A tryptophan sits in a loop of the target, a gliding motility-associated C-terminal domain-containing protein from Bacteroidales. Beside it lie strands bearing a mix of hydrophobic and polar side chains, and together they form the site for an 83-residue helical minibinder. Every structure here is modelled, and every verdict on binding is a prediction drawn from those models, with nothing measured.

Target sequence: MITTSLFISGAFQVFGQDLPMACVGSEESYWVKGFNGHSNFSWRIIDPNNNIVPPSFYTLIGRGDTVQITWDESLIGGVYTFEVTETPDDLGCGTAAPYTQEIVLNTPTINIPFEGVPTTVAVCYPNIAELDPGLFSNYLWQDGSTNRIYYTGESGTYQVKLTDMSQSCSYNEIEATINPLPSVWLGNDTILIGDQSLVLDAYNPTVLTYQWSTSDNLSAITVFSNPQPQTIWVKVTDDKGCSNSDTIRISNADFKNLRIPAAFTPNGDGINDKWYFPAPPKGSQQDLYPYFDEVEVKVYNRWGKLVWESKKNFIAWDGNDLSGKTLPMDSYHYIIKFKVEGQTYMYKGSITIVR

Starting binder: DDDDDEFDVKKLINFAMMLYNIFVLGPKSDKQWSPEESLEYIIEILSEVTEEEFDKIEDEDDKEEFLEVLEMIKEDYEEYKKQ

Computed backbone of the complex, before any changes:
Amino acid sequence: MITTSLFISGAFQVFGQDLPMACVGSEESYWVKGFNGHSNFSWRIIDPNNNIVPPSFYTLIGRGDTVQITWDESLIGGVYTFEVTETPDDLGCGTAAPYTQEIVLNTPTINIPFEGVPTTVAVCYPNIAELDPGLFSNYLWQDGSTNRIYYTGESGTYQVKLTDMSQSCSYNEIEATINPLPSVWLGNDTILIGDQSLVLDAYNPTVLTYQWSTSDNLSAITVFSNPQPQTIWVKVTDDKGCSNSDTIRISNADFKNLRIPAAFTPNGDGINDKWYFPAPPKGSQQDLYPYFDEVEVKVYNRWGKLVWESKKNFIAWDGNDLSGKTLPMDSYHYIIKFKVEGQTYMYKGSITIVR
Amino acid sequence: DDDDDEFDVKKLINFAMMLYNIFVLGPKSDKQWSPEESLEYIIEILSEVTEEEFDKIEDEDDKEEFLEVLEMIKEDYEEYKKQ
Repeated sequence: MITTSLFISGAFQVFGQDLPMACVGSEESYWVKGFNGHSNFSWRIIDPNNNIVPPSFYTLIGRGDTVQITWDESLIGGVYTFEVTETPDDLGCGTAAPYTQEIVLNTPTINIPFEGVPTTVAVCYPNIAELDPGLFSNYLWQDGSTNRIYYTGESGTYQVKLTDMSQSCSYNEIEATINPLPSVWLGNDTILIGDQSLVLDAYNPTVLTYQWSTSDNLSAITVFSNPQPQTIWVKVTDDKGCSNSDTIRISNADFKNLRIPAAFTPNGDGINDKWYFPAPPKGSQQDLYPYFDEVEVKVYNRWGKLVWESKKNFIAWDGNDLSGKTLPMDSYHYIIKFKVEGQTYMYKGSITIVR
Repeated sequence: DDDDDEFDVKKLINFAMMLYNIFVLGPKSDKQWSPEESLEYIIEILSEVTEEEFDKIEDEDDKEEFLEVLEMIKEDYEEYKKQ
């Protein structure tokens, strides 16, 4: 004797009913298990009036062990009988008697008022869309979830089957949209000196509004040099109400208090092989050398004898004297002179060669 | 010069006076440096001369000049510290 079980996918569980239920407008899958996957199955669906449901309403999948039916609006409400006949590949067993299962099709449809249930939900990345079809007795989402509220972080169309207390049912779709944030970037942190200015351009064609820390509202602003550090931000908002921000730090170089390295290792290992100055201000990637007019450097040994000098275009010192002879490990004295916008700056100190 | 590492007290004195003229007496329009700190630096340079190196100086006028410069720098340092 061959035994087959009918498993129902997507059917509502209605408390207090003996029969599985389906809703008009839904697409459902029903399946059976045969012995060891060696059978073919045929299906016959009989409507409440004992008429055969046309095969145009359903599709057999695989060896016929799954049927997918569209419960079209033209189908009458009532009890449907699914007859499934198993035919084993081994002809020695013969055909078993049909298996039957009854399914109740509810045709009364609740028209869910559009005002109470949104057909679209839009949020801004990285927020989660909350899909709420309203208060009903039962819920069945297309992934099998049964909670009233469905949460998703992915754009798409979400389908829910709804049942009220009278066991009337409906089928709804909600479109979820996860909007990307508008792009904004003000550039790297930078240094402005003297009469320099910088245009901060936040223009983006998808942006409707600009809010600057300066109280400006244009897509671009001009920032001028200031002795005090400046922190400038912009918040941009697009036509979907999504916002993004960027911040830039603008500083002034303090040419009176440059930090001059006190040692270097000209030993050919690629690390600190040359002496140069200074590191840029914290948070800036700009080198200070472009601001200098004619950098003069003189290096003296510990007894005050000039051992090396550069008058123009100083970039670095390799620890050799003027003839190119390697200087011994020792502490040397330097004098540095440069101009920035007509103002002269001078430094003195010690530089140690370590090898 | 032919003797790069050889101690020459006259060159050292001249170097100390050059630093003094630039960084102690020089123009201070932007207050970029402290005369007190500069004097301390010059004192450190001159104080690296050991007793052995000093005693080997053959010219007595050079010995006297070194001591006079060092004393002058130290006196100025103490005056700036009072301010």

All target residues discussed are numbered above 250, so lower numbers always belong to the binder. The tryptophan is W303. Binder residues F7, L12 and E53 rest against it, and L12 also forms a backbone hydrogen bond with it. Along helix 1, F15, M18, L19, I22 and F23 cover a patch that includes the target's Y300, H333, I335 and M346. The following loop reaches the strand around M346, while helix 2 lies over H333 and K348.

Each trial edits the template, meaning the best design so far, and is compared with it. Edits carry forward only when their variant becomes the template.

Trial 1 makes F7M, D30E, E37R and E48L, and the variant is predicted to bind far worse. The model cannot place it reliably, so we have only the old contacts to go on. Leucine cannot keep the salt bridge from E48 in helix 2 to the target's R302, and methionine removes the ring that F7 lays against W303. Either could matter, whereas D30 and E37 have little or no contact to lose.

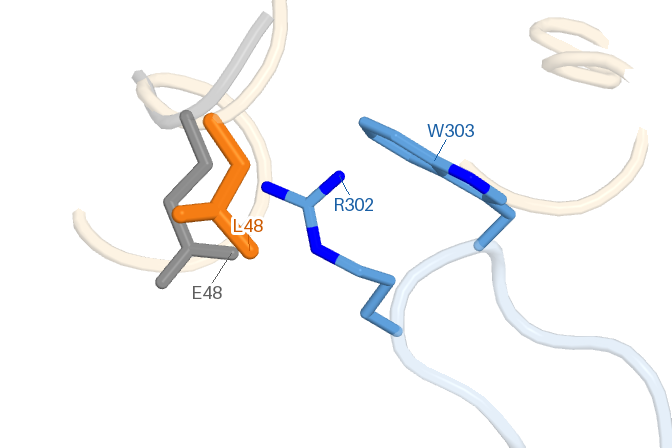
E48L near target R302 and W303, with the variant laid onto the template's pose; in the close-ups, old side chains are gray, new ones orange and target residues blue. Throughout, dashed lines are the polar contacts of just the one model drawn; the text counts only contacts that most of the models share.

In trial 2, the predicted outcome of D4E and Y41D is a large loss. Y41 in helix 2 covers the target's H333, K348 and G349 and hydrogen-bonds to H333, G349 and S350. Aspartate offers only a salt bridge to K348, probably a poor substitute for a broad ring. Near the binder's N terminus, E4 reaches K305 through a backbone hydrogen bond in place of D4's salt bridge, and the E48 bridge to R302 also disappears.

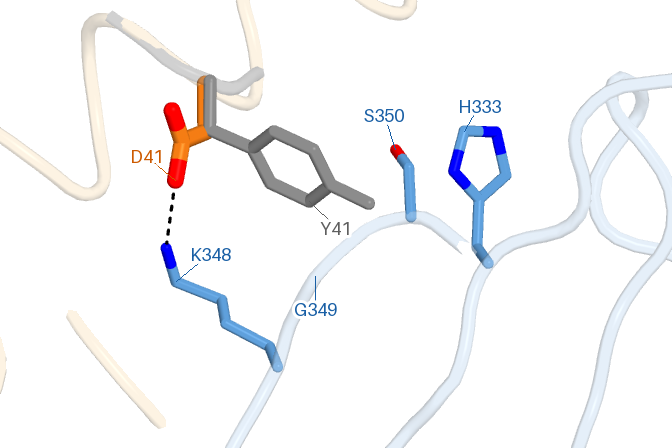
Y41D with target H333, K348, G349 and S350.

With D3Q and I22N in trial 3, much of the predicted affinity is lost. Position 3 goes from no stable contact to grazing the target's K305. In helix 1, N22 still lies against M346 as I22 does, but it presents a polar amide to a greasy side chain. That mismatch is the likelier cause, though Q32 also loses touch with Y347.

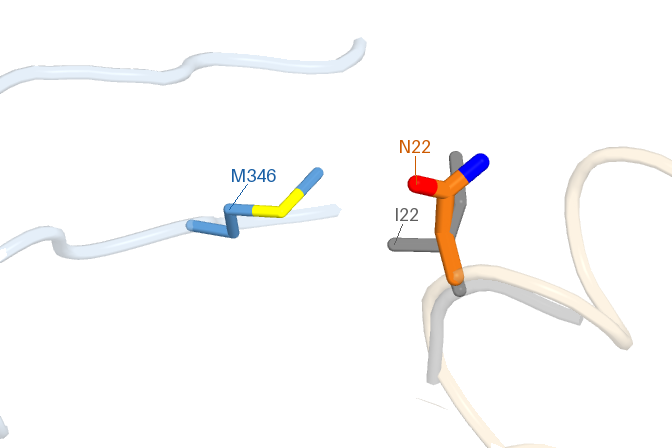
I22N with target M346.

Trial 4 brings K11H and E53Q, which probably leave the binder holding the target more tightly. K11 in helix 1 only brushes the W303 loop, whereas histidine settles against the target's K305. In helix 3, Q53 keeps the contact with W303 while shedding a charge. Better packing or less repulsion between lysines could help, but neither edit is tested alone. This variant becomes the template.

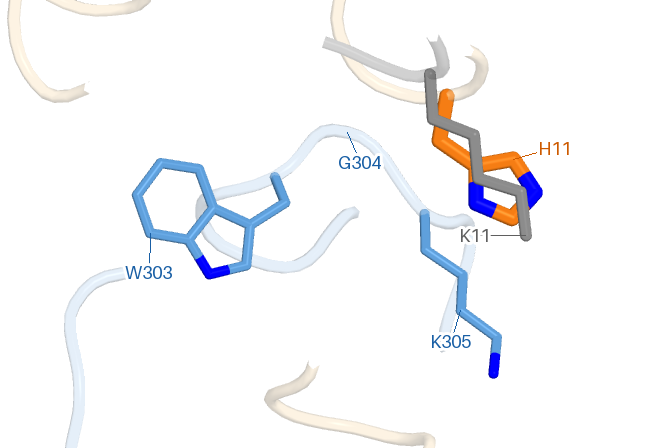
K11H with target W303, G304 and K305.

For the trial 5 variant, with H11G, M18D, S29I and I45M, the interface is predicted to bind about the same. G11 gives up the packing against the target's K305, and D18 loses Y300 and I335. In return, I29 in the loop finds T344 and D4 gains a salt bridge to K305, while M45 takes over the contact with H333. The changes may cancel, or positions 11 and 18 may contribute little. The template stays.

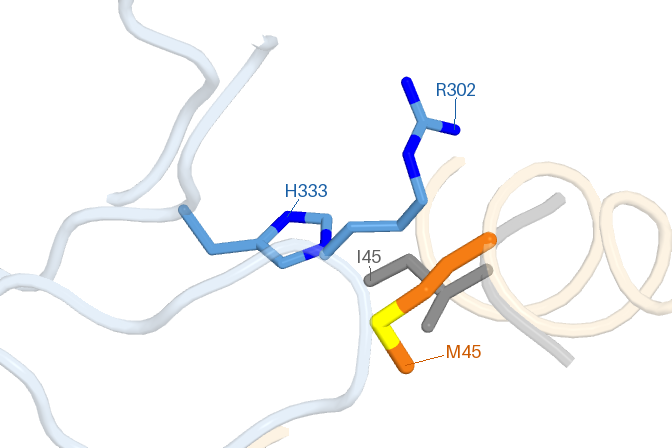
I45M with target R302 and H333.

Trial 6 pairs F15Y with L19F, and the computed outcome is a large loss. No trustworthy pose emerges. In the template, these helix 1 residues sit in the middle of the interface, F15 against the target's Y300, G304 and H333, and L19 against I335 and K348. Both replacements are larger, and tyrosine adds a hydroxyl that needs a partner, so crowding is a reasonable guess.

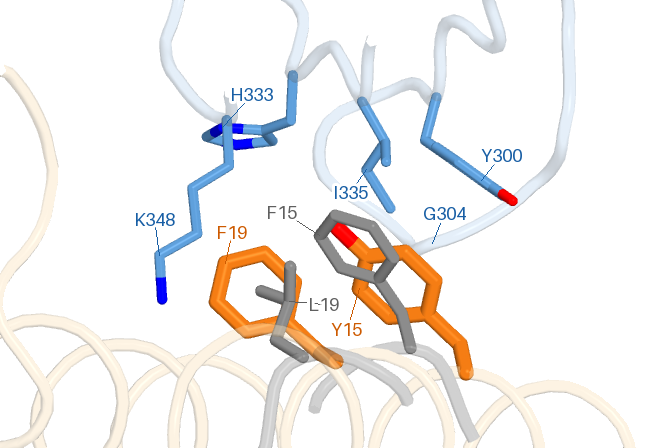
F15Y and L19F with target Y300, G304, H333, I335 and K348.

As a result of F7M, L12T, L19M and S38R in trial 7, predicted affinity falls steeply. Again the binder's placement is uncertain. F7 and L12 both pack against W303, and threonine is shorter, more polar and less suited to a helix than leucine. L19M alters the packing on I335, while S38R swaps a hydrogen bond to the target's K348 for a nearby like charge. Any of these could contribute.

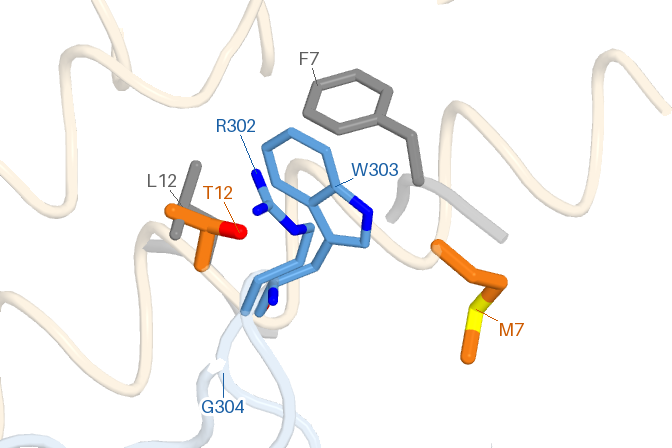
L12T and F7M near target R302, W303 and G304, with the variant laid onto the template's pose.

In trial 8, D4V, L12F, Q32M and E48A probably leave the binder gripping the target far less tightly. The pose shifts. F12 still touches W303, but the backbone hydrogen bond is gone, perhaps because the larger ring displaces the helix. A48 loses both R302 and W303. In the loop, M32 retains K256 but loses Y345 and the hydrogen bond to the M346 backbone. V4 keeps its backbone bond to N301. The disruption around W303 is a plausible cause.

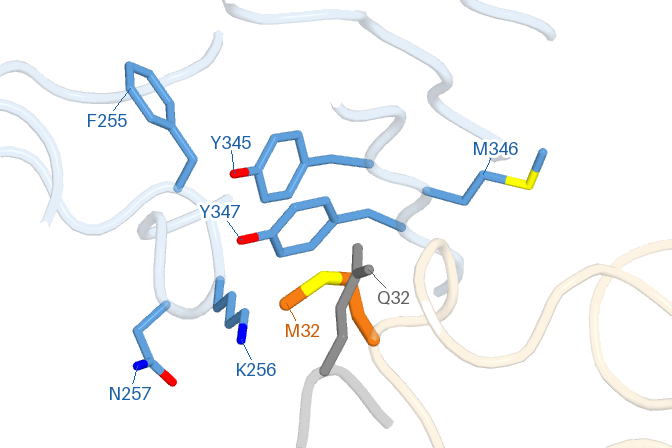
Q32M with target K256, Y345, M346 and Y347.

Trial 9 makes D5E and F23L, and the modelled interface binds worse. F23 in helix 1 spans the target's M346, Y347 and K348, but leucine reaches only K348. E5 loses the backbone hydrogen bond that D5 makes with W303. Neighbours rearrange too: D30 and W33 gain packing, while M18, Q32 and S38 lose contacts. The smaller side chain at 23 seems unable to cover the strand as the ring does.

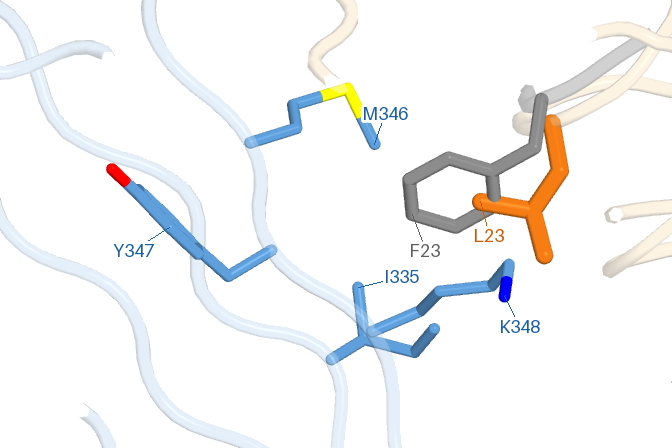
F23L with target I335, M346, Y347 and K348.

For M18L, K28D, W33D and Y41F in trial 10, the predicted outcome is a gain. In the loop, D33 trades the tryptophan's packing on M346 for a salt bridge to the target's K348, and D28 just reaches K256. Q32 loses its backbone-directed bond to M346, but D30 now pairs with that backbone and rests against T344. L18 keeps I335 while leaving Y300.

F41 loses the tyrosine's hydrogen bonds yet still covers K348 and G349. Taken with Y41D, this suggests that the ring matters more than the hydroxyl. The credit belongs to the edits as a group, and all carry forward as the new template.

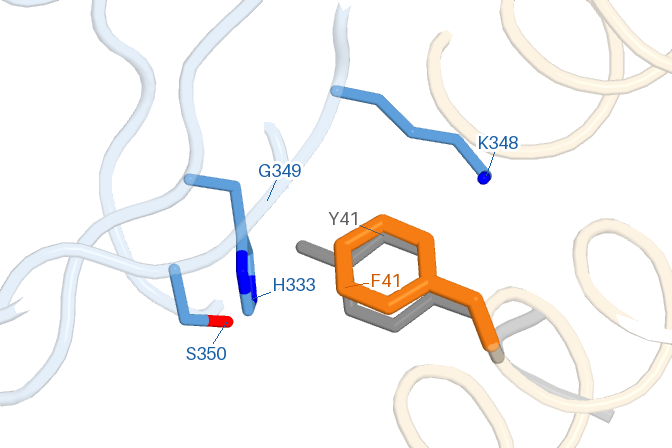
Y41F with target H333, K348, G349 and S350.

With Q32P and E64K in trial 11, predicted affinity is neither gained nor lost. Proline gives up the hydrogen bond to the target's K256 backbone but packs against K256 and Y347, and E48 slips off W303. Position 64, in helix 4, stays out of contact with either charge. The loop appears to tolerate proline, and the template is unchanged.

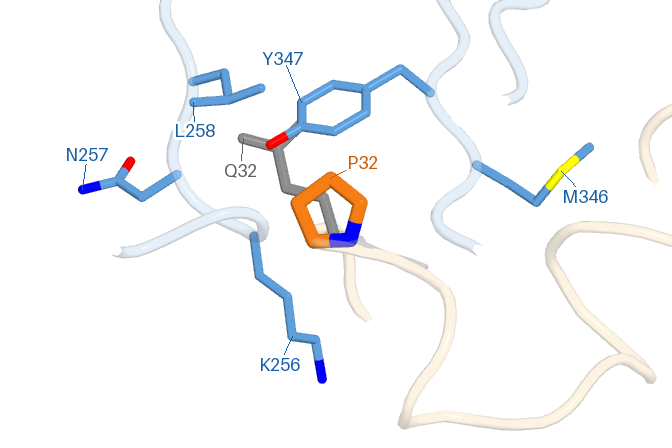
Q32P with target K256, M346 and Y347.

Trial 12 combines E6W, D8V, F15M and F41H, which probably leave the binder attached far less tightly. The model finds no convincing arrangement. E6 and D8 only skim W303, but F15 packs against the target's Y300, G304, H333 and I335, and F41 covers K348 and G349. Making one ring a flexible chain and the other more polar could undermine the core, although the new hydrophobic residues near W303 may also interfere.

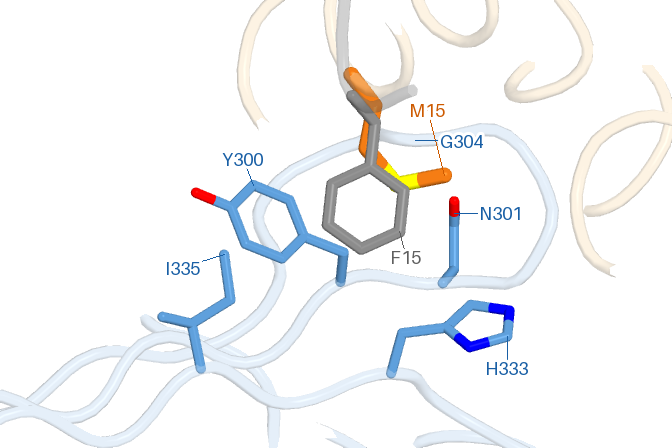
F15M with target Y300, G304, H333 and I335.

The trial 13 variant, carrying F15M, D30V, S38E and Q53I, is predicted to bind far worse. It too lacks a dependable pose. Besides removing the ring at 15, it changes the loop residue paired with the target's M346, the serine bonded to K348 and the glutamine against W303. Glutamate near K348 looks attractive on paper, but a complementary charge does not rescue this combination.

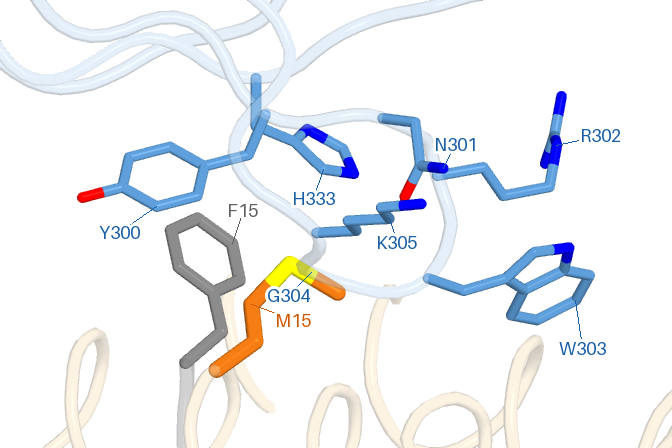
F15M near target Y300, G304 and H333, with the variant laid onto the template's pose.

In trial 14, the computed outcome of D30K and Q32P is a wash. K30 keeps the backbone bond to the target's M346, adds one to T344, and lies along K256, Q343 and Y345. P32 retains only Y347, while S29 picks up T344. Backbone pairing does not require a particular charge, which may explain why the reversal is tolerated. The added contacts bring no clear benefit, so the template stays.

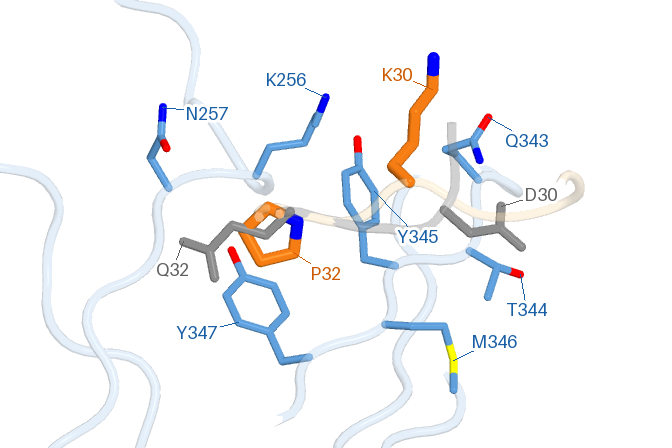
D30K and Q32P with target K256, Q343, T344, Y345, M346 and Y347.

As a result of F23V and S29T in trial 15, predicted affinity drops sharply. Valine keeps the target's M346 and K348 but cannot reach I335 or Y347, and L19 loses K348. In the loop, T29 takes over T344 from D30, which moves toward Q343 and forms a salt bridge with K256. As with F23L, shrinking position 23 accompanies a loss, suggesting that new contacts at the rim cannot replace this ring.

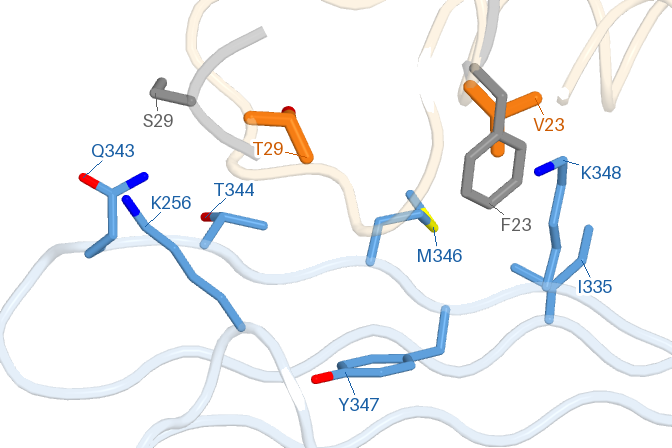
F23V and S29T with target I335, T344, M346, Y347 and K348.

Trial 16 makes H11D and K31L, which probably leave the binder holding on just as tightly. D11 lies against the target's K305 as histidine does, without forming a salt bridge. L31 in the loop turns a glancing touch into packing on M346. Both look like sensible matches, and the contacts do not explain why nothing is gained. The template is retained.

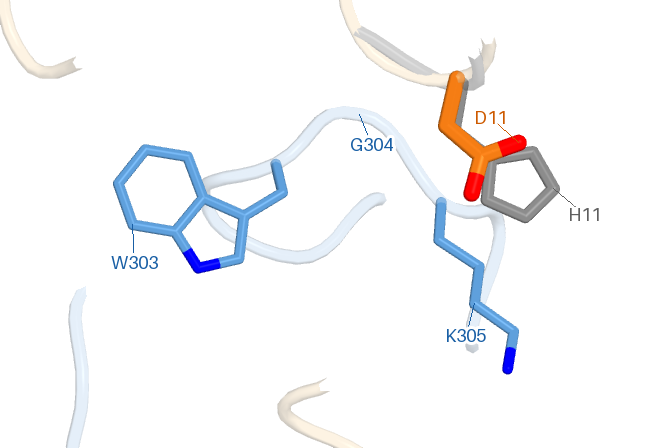
H11D with target W303, G304 and K305.

For E6S, F15M, L18F and Q32M in trial 17, the interface is predicted to bind worse. M15 keeps the target's Y300, G304 and H333 but loses I335. F18 stays on I335, and S6 still only grazes W303. M32 exchanges its hydrogen bond for packing on K256 and Y345, keeping Y347, and H11 gains G304. Every variant that replaces F15 fares worse, which points to that ring, though it is never changed alone.

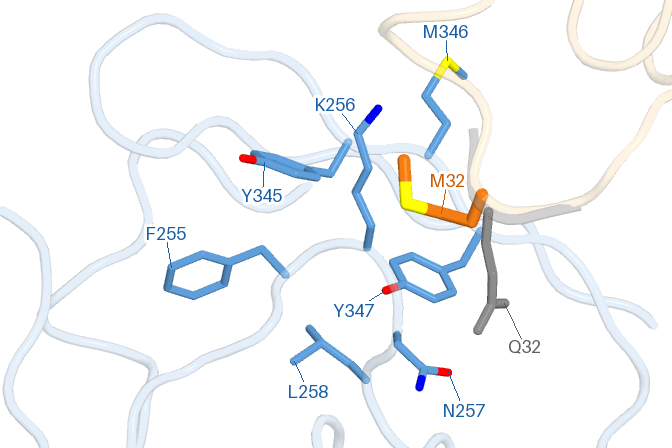
Q32M with target K256, Y345, M346 and Y347.

The best design overall comes from trial 10 and carries K11H, M18L, K28D, W33D, Y41F and E53Q. It is predicted to bind far better than the start, and its interface is modelled with confidence.

Final binder: DDDDDEFDVKHLINFAMLLYNIFVLGPDSDKQDSPEESLEFIIEILSEVTEEQFDKIEDEDDKEEFLEVLEMIKEDYEEYKKQ

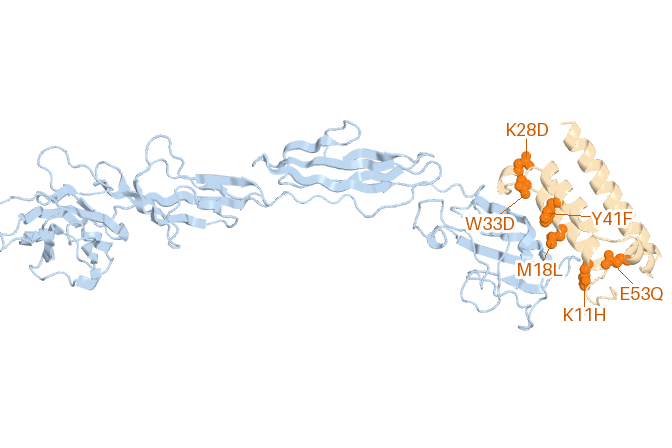
The final complex, with the target pale blue, the binder pale orange and side chains that differ from the start as orange spheres.

The predictions favor a binder built around a closely fitted hydrophobic face. Phenylalanine suits position 15, against the target's Y300, H333 and I335, and position 23, across I335 and the strand from M346 to K348. Between them, L19 and I22 supply aliphatic packing, while a phenyl ring at 41 covers K348 and G349. Around W303, the favored arrangement keeps F7 and L12, including the backbone hydrogen bond from 12.

At the edges, the better models have E48 paired with R302, D33 and S38 engaging K348, and position 30 bonded to the M346 backbone. Positions 11, 18 and 29 to 32 accept varied side chains, though extra contacts there do not reliably improve predicted binding. Since the edits come in groups, individual assignments remain inferences, but the predictions argue against shrinking the central rings, crowding positions 12, 15 and 19, putting polar side chains at 22 or 41, and removing the acid at 48.